User: This site on a CoA-binding protein from Actinomycetes mixes hydrophobic side chains with charged ones and exposed loop backbone. How does a binder cover the greasy parts while satisfying the polar groups beside them?

The target is: MKTWAILGLSNNPDRAAFSVAALLKQKGHTIIPVHPKAETVHGEKGYASLEEIPQKVDVVDFFINSELVSRNVDRAIAIGAKAIWLQLGVIDQQGVDRAEAAGLVAIMDRCPAIEYNKG

The starting design, an 84-residue minibinder, is: MSLIKKLFKAFESDEVRRKFFSFMLKLFKKIPGLPEGFVMGMLTLMQIRLVQAKSEKEFEKILDYYINKILDNRNGKDYEDDYQ

Co-folded model of the target and the binder:
Amino acid sequence: MKTWAILGLSNNPDRAAFSVAALLKQKGHTIIPVHPKAETVHGEKGYASLEEIPQKVDVVDFFINSELVSRNVDRAIAIGAKAIWLQLGVIDQQGVDRAEAAGLVAIMDRCPAIEYNKG
Amino acid sequence: MSLIKKLFKAFESDEVRRKFFSFMLKLFKKIPGLPEGFVMGMLTLMQIRLVQAKSEKEFEKILDYYINKILDNRNGKDYEDDYQ
Repeated sequence: MKTWAILGLSNNPDRAAFSVAALLKQKGHTIIPVHPKAETVHGEKGYASLEEIPQKVDVVDFFINSELVSRNVDRAIAIGAKAIWLQLGVIDQQGVDRAEAAGLVAIMDRCPAIEYNKG
Repeated sequence: MSLIKKLFKAFESDEVRRKFFSFMLKLFKKIPGLPEGFVMGMLTLMQIRLVQAKSEKEFEKILDYYINKILDNRNGKDYEDDYQ
């Protein structure tokens, strides 16, 4: 069981973050919505930024445009996250390289909902 | 064998899934009025369900559903690009 800060998670059910976050919660993980709207999603209090999260974060999960990844990788490192997970189509090899150099596990262009299904 | 059947059988491969995602994203990016973040999110949801499909018929129904749902958004329902 891990604590996941989910960048891009709002109450829009047409976005993948909404459904993937629900799955992560069903699997026993703690989810933390991170989105400029700072909405409560799936009953979990949301925050406008990673820096505002008042608890330990294990994984930062990126449902954001690839152009926004680099800055948020630096923020994930700064808050002491253990891993970054860049979702399908989210590509930033330089960001992955920086995360790994800082000691984080980095997963890119994958979805945990698919990895749970395929083992 | 049909293209759908070939894709269904090959969909266990990470390489096939990545190539298919990239192909579909490129195809939909050519259509005006479809926000990239929305398309990527829909394609992610589609792939999640495609890997769970137990038959070619179910696989085809999932493809049809999500492709049409993406195309139906051409009327400007959601234009935000930054989030999936």

Expert: Burying nonpolar surface is generally favorable, but each polar group that loses water needs a new partner, so the balance depends on the position. All structures and outcomes here are computed predictions, untested by experiment.

User: Binder Met42, in helix 3, rests against target Asp14. If Met42→Glu is the only change, does binding stay the same?

Expert: No, it is predicted to decrease. Glu42 hardly reaches target Asp14, which loses its salt bridge with binder Lys69, and binder Phe21 leaves target Gly89. Repulsion between the acids may contribute in this setting. The starting design remains the parent sequence, the one on which variants are built.

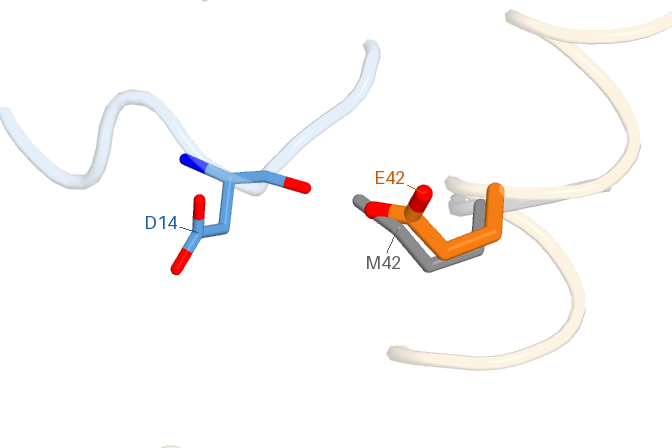
Met42→Glu beside target Asp14, with the old side chain gray, the new one orange and target residues blue. These views use one predicted model apiece and draw its polar contacts as dashes; only those that persist from model to model count as bonds in the text.

User: Binder Met40 in helix 3 touches target Gly89. In the binder's tail, Asp78 bonds to target Asn12 and Arg15, and Tyr83 lies against target Gly8, His35, Pro36 and Ile64. Is Met40→Ile/Asp78→Tyr/Tyr83→Asp likely to harm binding?

Expert: Yes, the predicted harm is large, and no reliable bound arrangement emerges. Removing a salt bridge and aromatic packing together may be too costly, though no single change can be blamed.

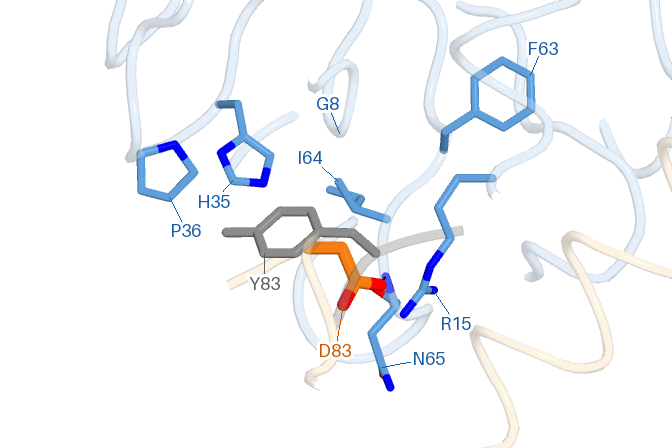
Tyr83→Asp among target Gly8, Arg15, His35, Pro36 and Ile64.

User: Binder Lys5 in helix 1 has no lasting target contact, while Gly41 and Gln52 in helix 3 graze target Ala16 and Asn117, respectively. Could Lys5→Ser/Gly41→Ser/Gln52→Asn give a tighter hold?

Expert: Yes, a tighter hold is predicted, and this becomes the parent sequence. Ser41 nestles against target Arg15 and Ala16, hydrogen bonding to the latter's backbone. Asn52 bonds to target Asn117, and binder Glu80 gains a salt bridge with target Lys37. The new polar contacts plausibly help, but their shares cannot be separated.

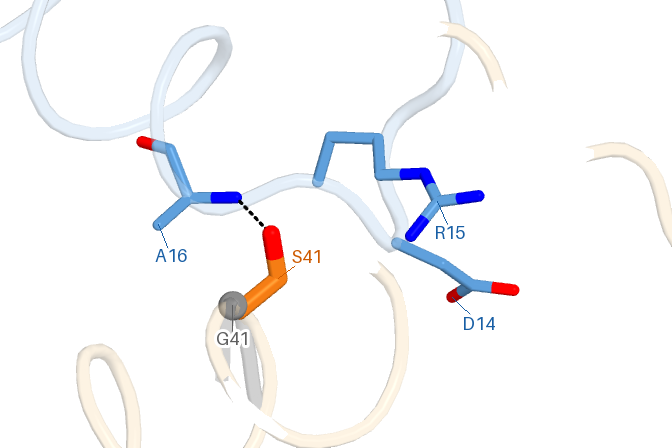
Gly41→Ser beside target Asp14, Arg15 and Ala16.

User: Binder Phe21 in helix 2 covers target Leu88 and Gly89. In helix 3, Thr44 meets target Ala16 and Leu88, and Asn52 bonds to target Asn117. With Phe21→Met/Thr44→Tyr/Asn52→Leu, does binding stay the same?

Expert: No, it is predicted to fall sharply, with no dependable placement of the binder. Tyrosine may crowd the space that threonine fits, but the variant also gives up a phenyl ring and a hydrogen bond.

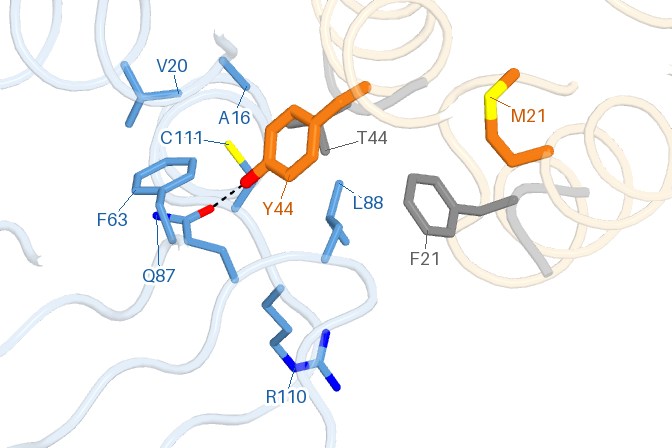
Thr44→Tyr and Phe21→Met near target Ala16, Val20, Phe63, Leu88 and Cys111.

User: Binder Lys69, in helix 4, forms a salt bridge with target Asp14. Is Lys69→Phe likely to be harmful?

Expert: Yes, severely so in the prediction, which leaves the complex uncertain. Phenylalanine cannot pair with a carboxylate, so the charge may help position the binder against this target loop.

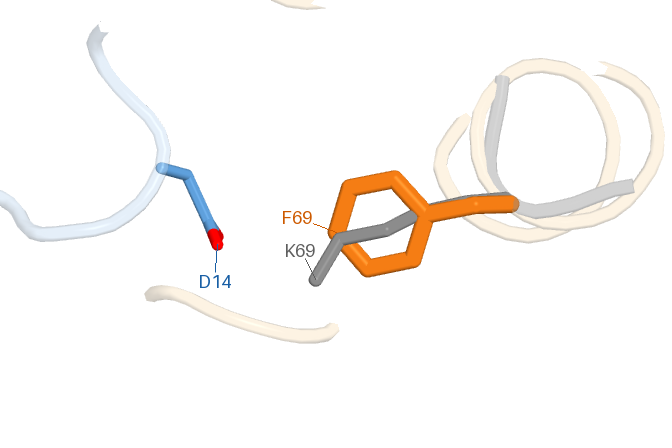
Lys69→Phe near target Asp14, with the variant laid onto the earlier design's pose.

User: In the current parent sequence, the tail's Tyr83 leans on target Ile64. Could Tyr83→Val tighten the hold?

Expert: No, the modelled hold stays similar, and tyrosine stays. Val83 touches target Leu7 and Ile64. Binder Gln84 gains a backbone hydrogen bond to target Arg71, while binder Glu80 loses one to target Arg15. The tail seems to rearrange, trading comparable contacts.

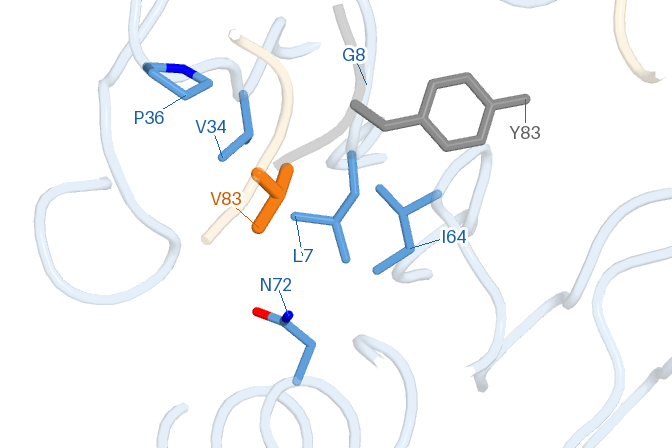
Tyr83→Val near target Leu7, Pro36 and Ile64, with the old binder laid onto the new pose.

User: Binder Gln47 in helix 3 lies against target Leu88 and Ile114. The tail's Tyr83 contacts target Ile64, which binder Gln84 only brushes. Does Gln47→Asp/Tyr83→Arg/Gln84→Arg leave binding unchanged?

Expert: No, a large decrease is predicted, without a trustworthy bound structure. Each change puts a charge near hydrophobic surface, where shedding water is probably expensive.

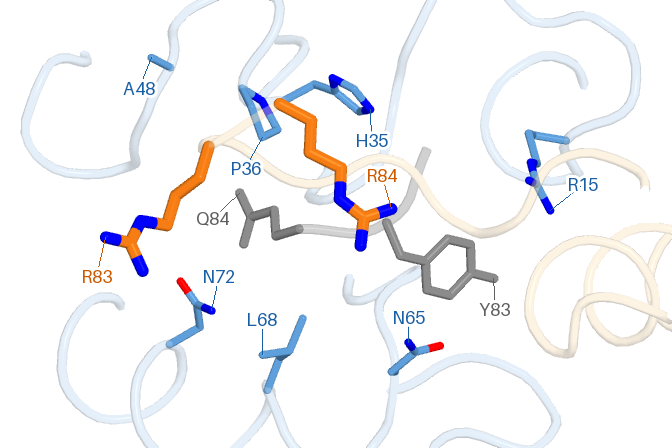
Tyr83→Arg and Gln84→Arg near target Arg15, His35, Pro36 and Asn65, with the variant laid onto the earlier pose.

User: Binder Ser41 touches target Arg15 and bonds to the backbone of target Ala16. Is Ser41→Asn likely to hurt?

Expert: Yes, it is expected to weaken binding. Asn41 bonds to the backbone of target Asp14 and Ala16, but salt bridges disappear between binder Asp14 and target Lys118 and between binder Lys69 and target Asp14. The larger side chain may win its local bond by displacing the binder.

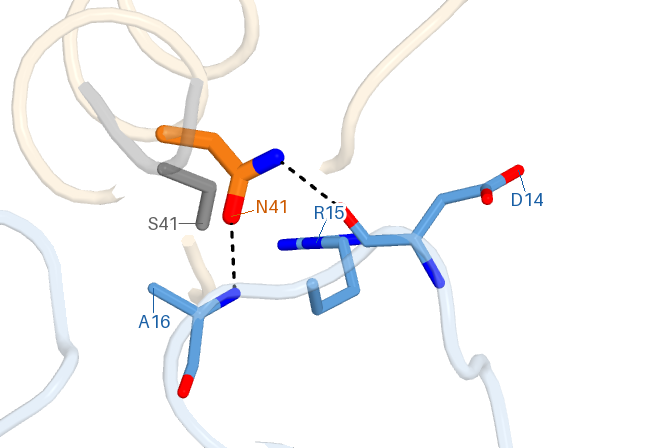
Ser41→Asn beside target Asp14, Arg15 and Ala16.

User: The tail's Glu80 pairs with target Lys37, and its backbone bonds to target Arg15. Could Glu80→Tyr strengthen the grip?

Expert: No, the computed grip is looser. Tyr80 rests on target Lys37 without a salt bridge, and binder Asp14 loses target Lys118. Packing apparently makes a poor substitute for charge pairing here.

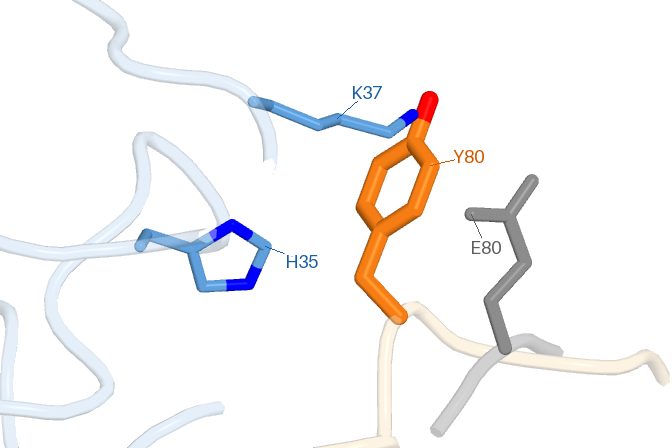
Glu80→Tyr beside target His35 and Lys37.

User: Binder Met42 still touches target Asp14, but the parent sequence now carries Ser5, Ser41 and Asn52. If Met42→Glu is the only difference, does binding stay the same?

Expert: No, it is predicted to increase, and the change is kept. Glu42 again hardly meets target Asp14. Binder Glu36, Met40 and Gln84 gain contacts with target Asn65, Val90 and Ala16, respectively, although binder Ser41 loses some packing. Since the same change hurts the starting design, its effect probably depends on how the surrounding residues seat the helix.

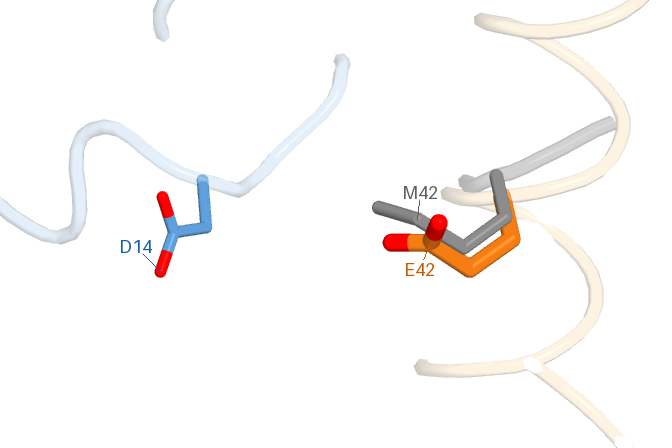
Met42→Glu beside target Asp14.

User: The binder's terminal Gln84 now makes backbone-to-backbone hydrogen bonds with target Ala16, Ala17 and Phe63, and rests on that phenylalanine. Is Gln84→His likely to be harmful?

Expert: No, it is predicted to help, and it joins the parent sequence. His84 keeps those contacts, adds packing against target Ile64, and bonds to both backbone and side chain of target Asn65. Binder Asp14 also regains target Lys118. A flat ring with polar nitrogens seems well suited to this mixed surface.

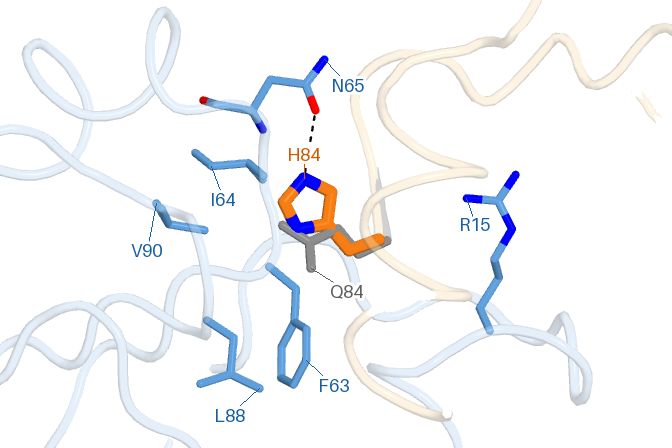
Gln84→His among target Phe63, Ile64 and Asn65.

User: Binder Ser41 bonds to target Ala16, Val51 in helix 3 touches target Ile114, and His84 has the contacts just described. Could Ser41→Gly/Val51→Ile/His84→Gln give a firmer hold?

Expert: No, a far looser hold is predicted, and the binder's position is unresolved. Losing side-chain hydrogen bonds at both helix and tail may explain it, though isoleucine's extra bulk could contribute.

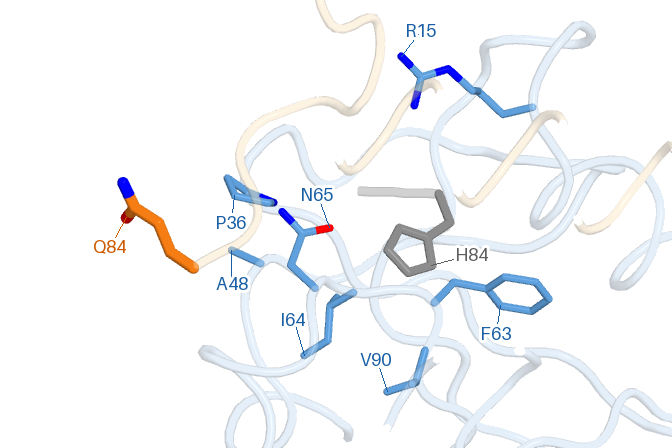
His84→Gln near target Phe63, Ile64 and Asn65, with the variant laid onto the earlier pose.

User: Binder Glu42 only skims target Asp14. With Glu42→Leu alone, is binding unchanged?

Expert: No, predicted binding drops greatly. Leu42 has no persistent target contact, and binder Arg18 gains a hydrogen bond to the backbone of target Asp109. These contacts do not explain the loss.

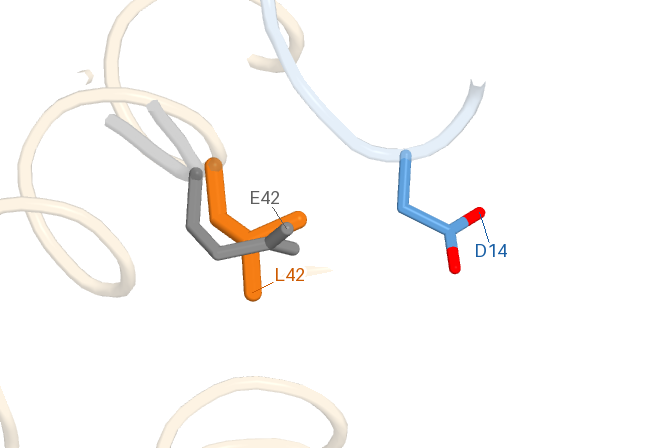
Glu42→Leu beside target Asp14.

User: Binder Met40 sits against target Gly89. Is Met40→Lys likely to damage binding?

Expert: Yes, weaker binding is expected. Lys40 keeps the contact and bonds to that glycine's backbone, but binder Asp14 and Arg18 lose their salt bridges to target Lys118 and Asp109. Binder His84 also loses its bond to the backbone of target Asn65. Those losses probably outweigh the local gain.

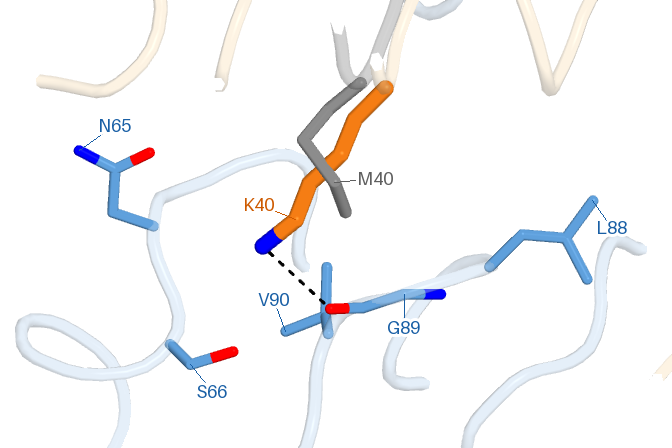
Met40→Lys near target Leu88, Gly89 and Val90.

User: Binder Leu45, in helix 3, contacts target Ala16. Could Leu45→Thr improve the hold?

Expert: No, the predicted hold is about the same, so leucine remains. Thr45 scarcely reaches target Ala16, suggesting that this packing contributes little.

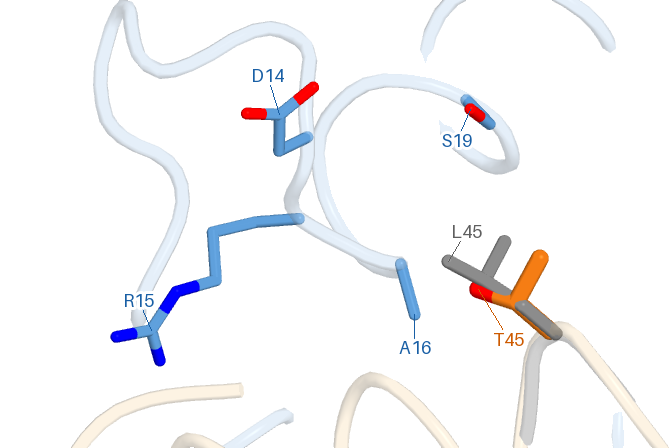
Leu45→Thr near target Ala16 and Ser19.

User: Binder Glu36, in helix 3, lies against target Asn65 and near the like charge of target Glu67. Does binding stay level with Glu36→Leu?

Expert: No, it is computed to decrease. Leu36 makes only glancing contact with target Asn65, and the same salt bridges and His84 bond disappear as with Met40→Lys. Any relief from repulsion seems too small to offset these losses.

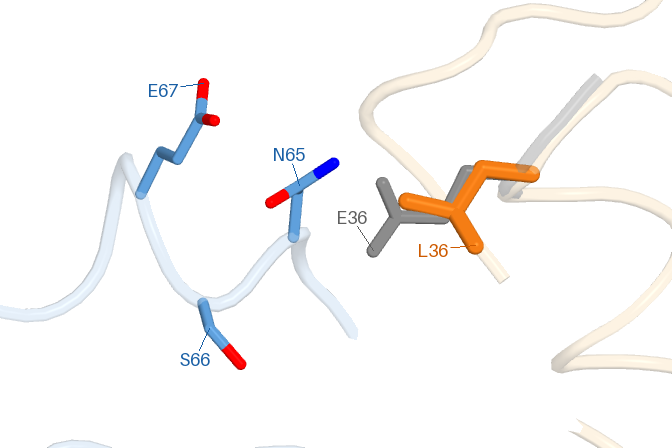
Glu36→Leu beside target Asn65, Ser66 and Glu67.

User: Binder Phe21 spans target Leu88 and Gly89. Is Phe21→Met by itself likely to be harmful?

Expert: Yes, the predicted loss is large. Met21 retains target Leu88 but loses Gly89. A broad, rigid ring probably covers the exposed backbone at glycine better than a flexible chain does.

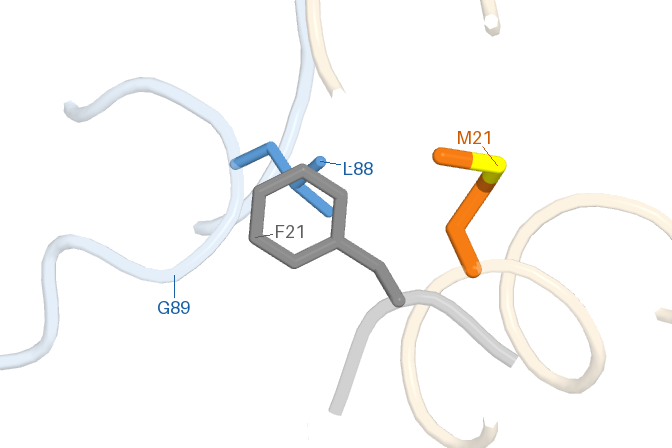
Phe21→Met beside target Leu88 and Gly89.

User: Binder Asn52 hydrogen bonds to target Asn117. Could Asn52→Glu make the hold tighter?

Expert: No, the modelled hold is similar, and asparagine is retained. Glu52 just grazes target Asn117, so that hydrogen bond appears dispensable.

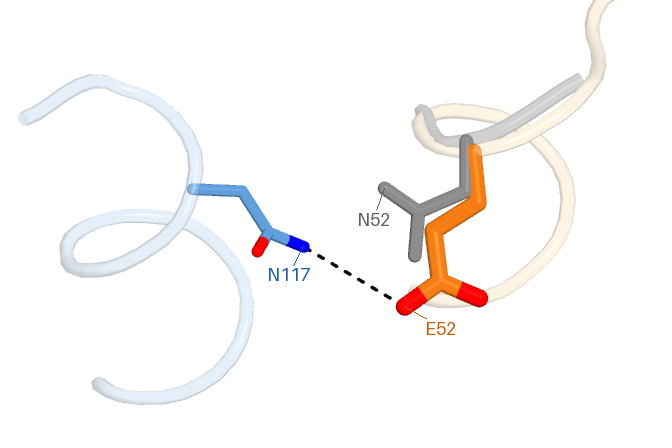
Asn52→Glu beside target Asn117.

User: Binder Asp14 in helix 2 pairs with target Arg110 and Lys118. In helix 3, Gly37 brushes target Arg15 and Asn65, and Ser41 bonds to target Ala16. Does Asp14→Glu/Gly37→Ser/Ser41→Gly leave binding the same?

Expert: No, a steep decrease is predicted. Glu14 keeps both salt bridges but approaches target Glu115, Ser37 remains a marginal contact, and Gly41 loses the hydrogen bond. The tail's contacts also shift. Repulsion and the missing serine bond are both plausible causes, but neither is isolated.

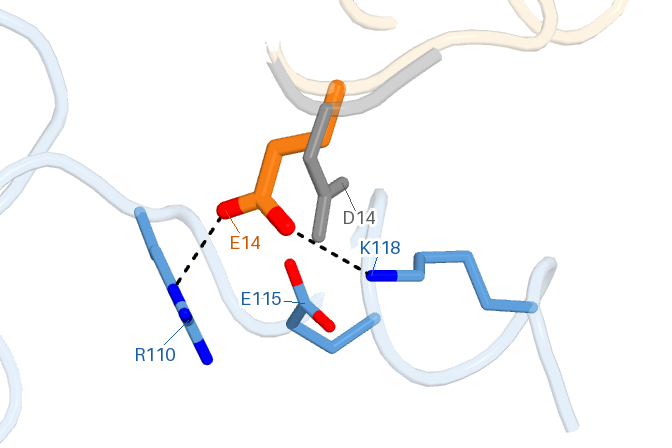
Binder Asp14→Glu among target Arg110, Glu115 and Lys118.

User: Which design comes out best overall?

Expert: The one carrying Lys5→Ser/Gly41→Ser/Met42→Glu/Gln52→Asn/Gln84→His is predicted to bind far better than the start, with a confidently modelled interface.

Its sequence is: MSLISKLFKAFESDEVRRKFFSFMLKLFKKIPGLPEGFVMSELTLMQIRLVNAKSEKEFEKILDYYINKILDNRNGKDYEDDYH

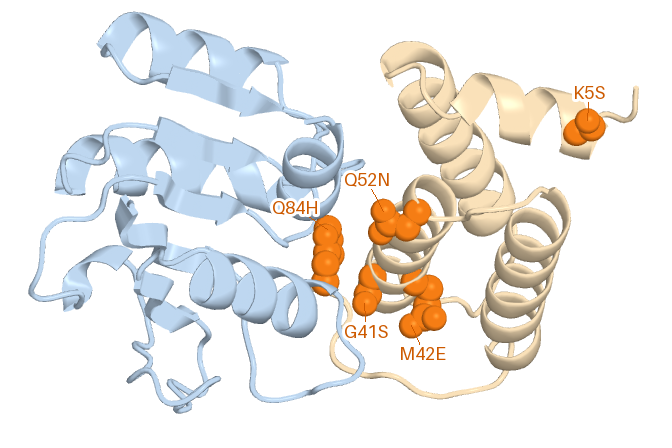
The final complex, with the target pale blue, the binder pale orange and side chains that differ from the start as orange spheres.

User: What does this target want from a binder?

Expert: The predictions favor a packed center with well-placed polar contacts around it. Binder Phe21 supplies an aromatic face over target Leu88 and Gly89. Binder Thr44, Gln47, Ile48 and Val51 cover the patch around target Ala16, Leu88 and Ile114, though none is tested alone. At the target's loops and nearby backbone, the favored partners are a small hydrogen-bonding serine at binder position 41 and a polar histidine ring at 84.

The predictions also favor keeping binder Glu36, Met40, Lys69 and Glu80, along with the salt bridges from binder Asp14 and Arg18 to target Arg110, Lys118 and Asp109. Binder Glu42 helps only in the background containing Ser5, Ser41 and Asn52. Binder positions 45, 52 and 83 tolerate threonine, glutamate and valine, respectively.

They disfavor replacing the tested charged residues with hydrophobic ones and, less certainly, placing new charges against nonpolar surface. They also weigh against gaining a local hydrogen bond at the expense of salt bridges elsewhere.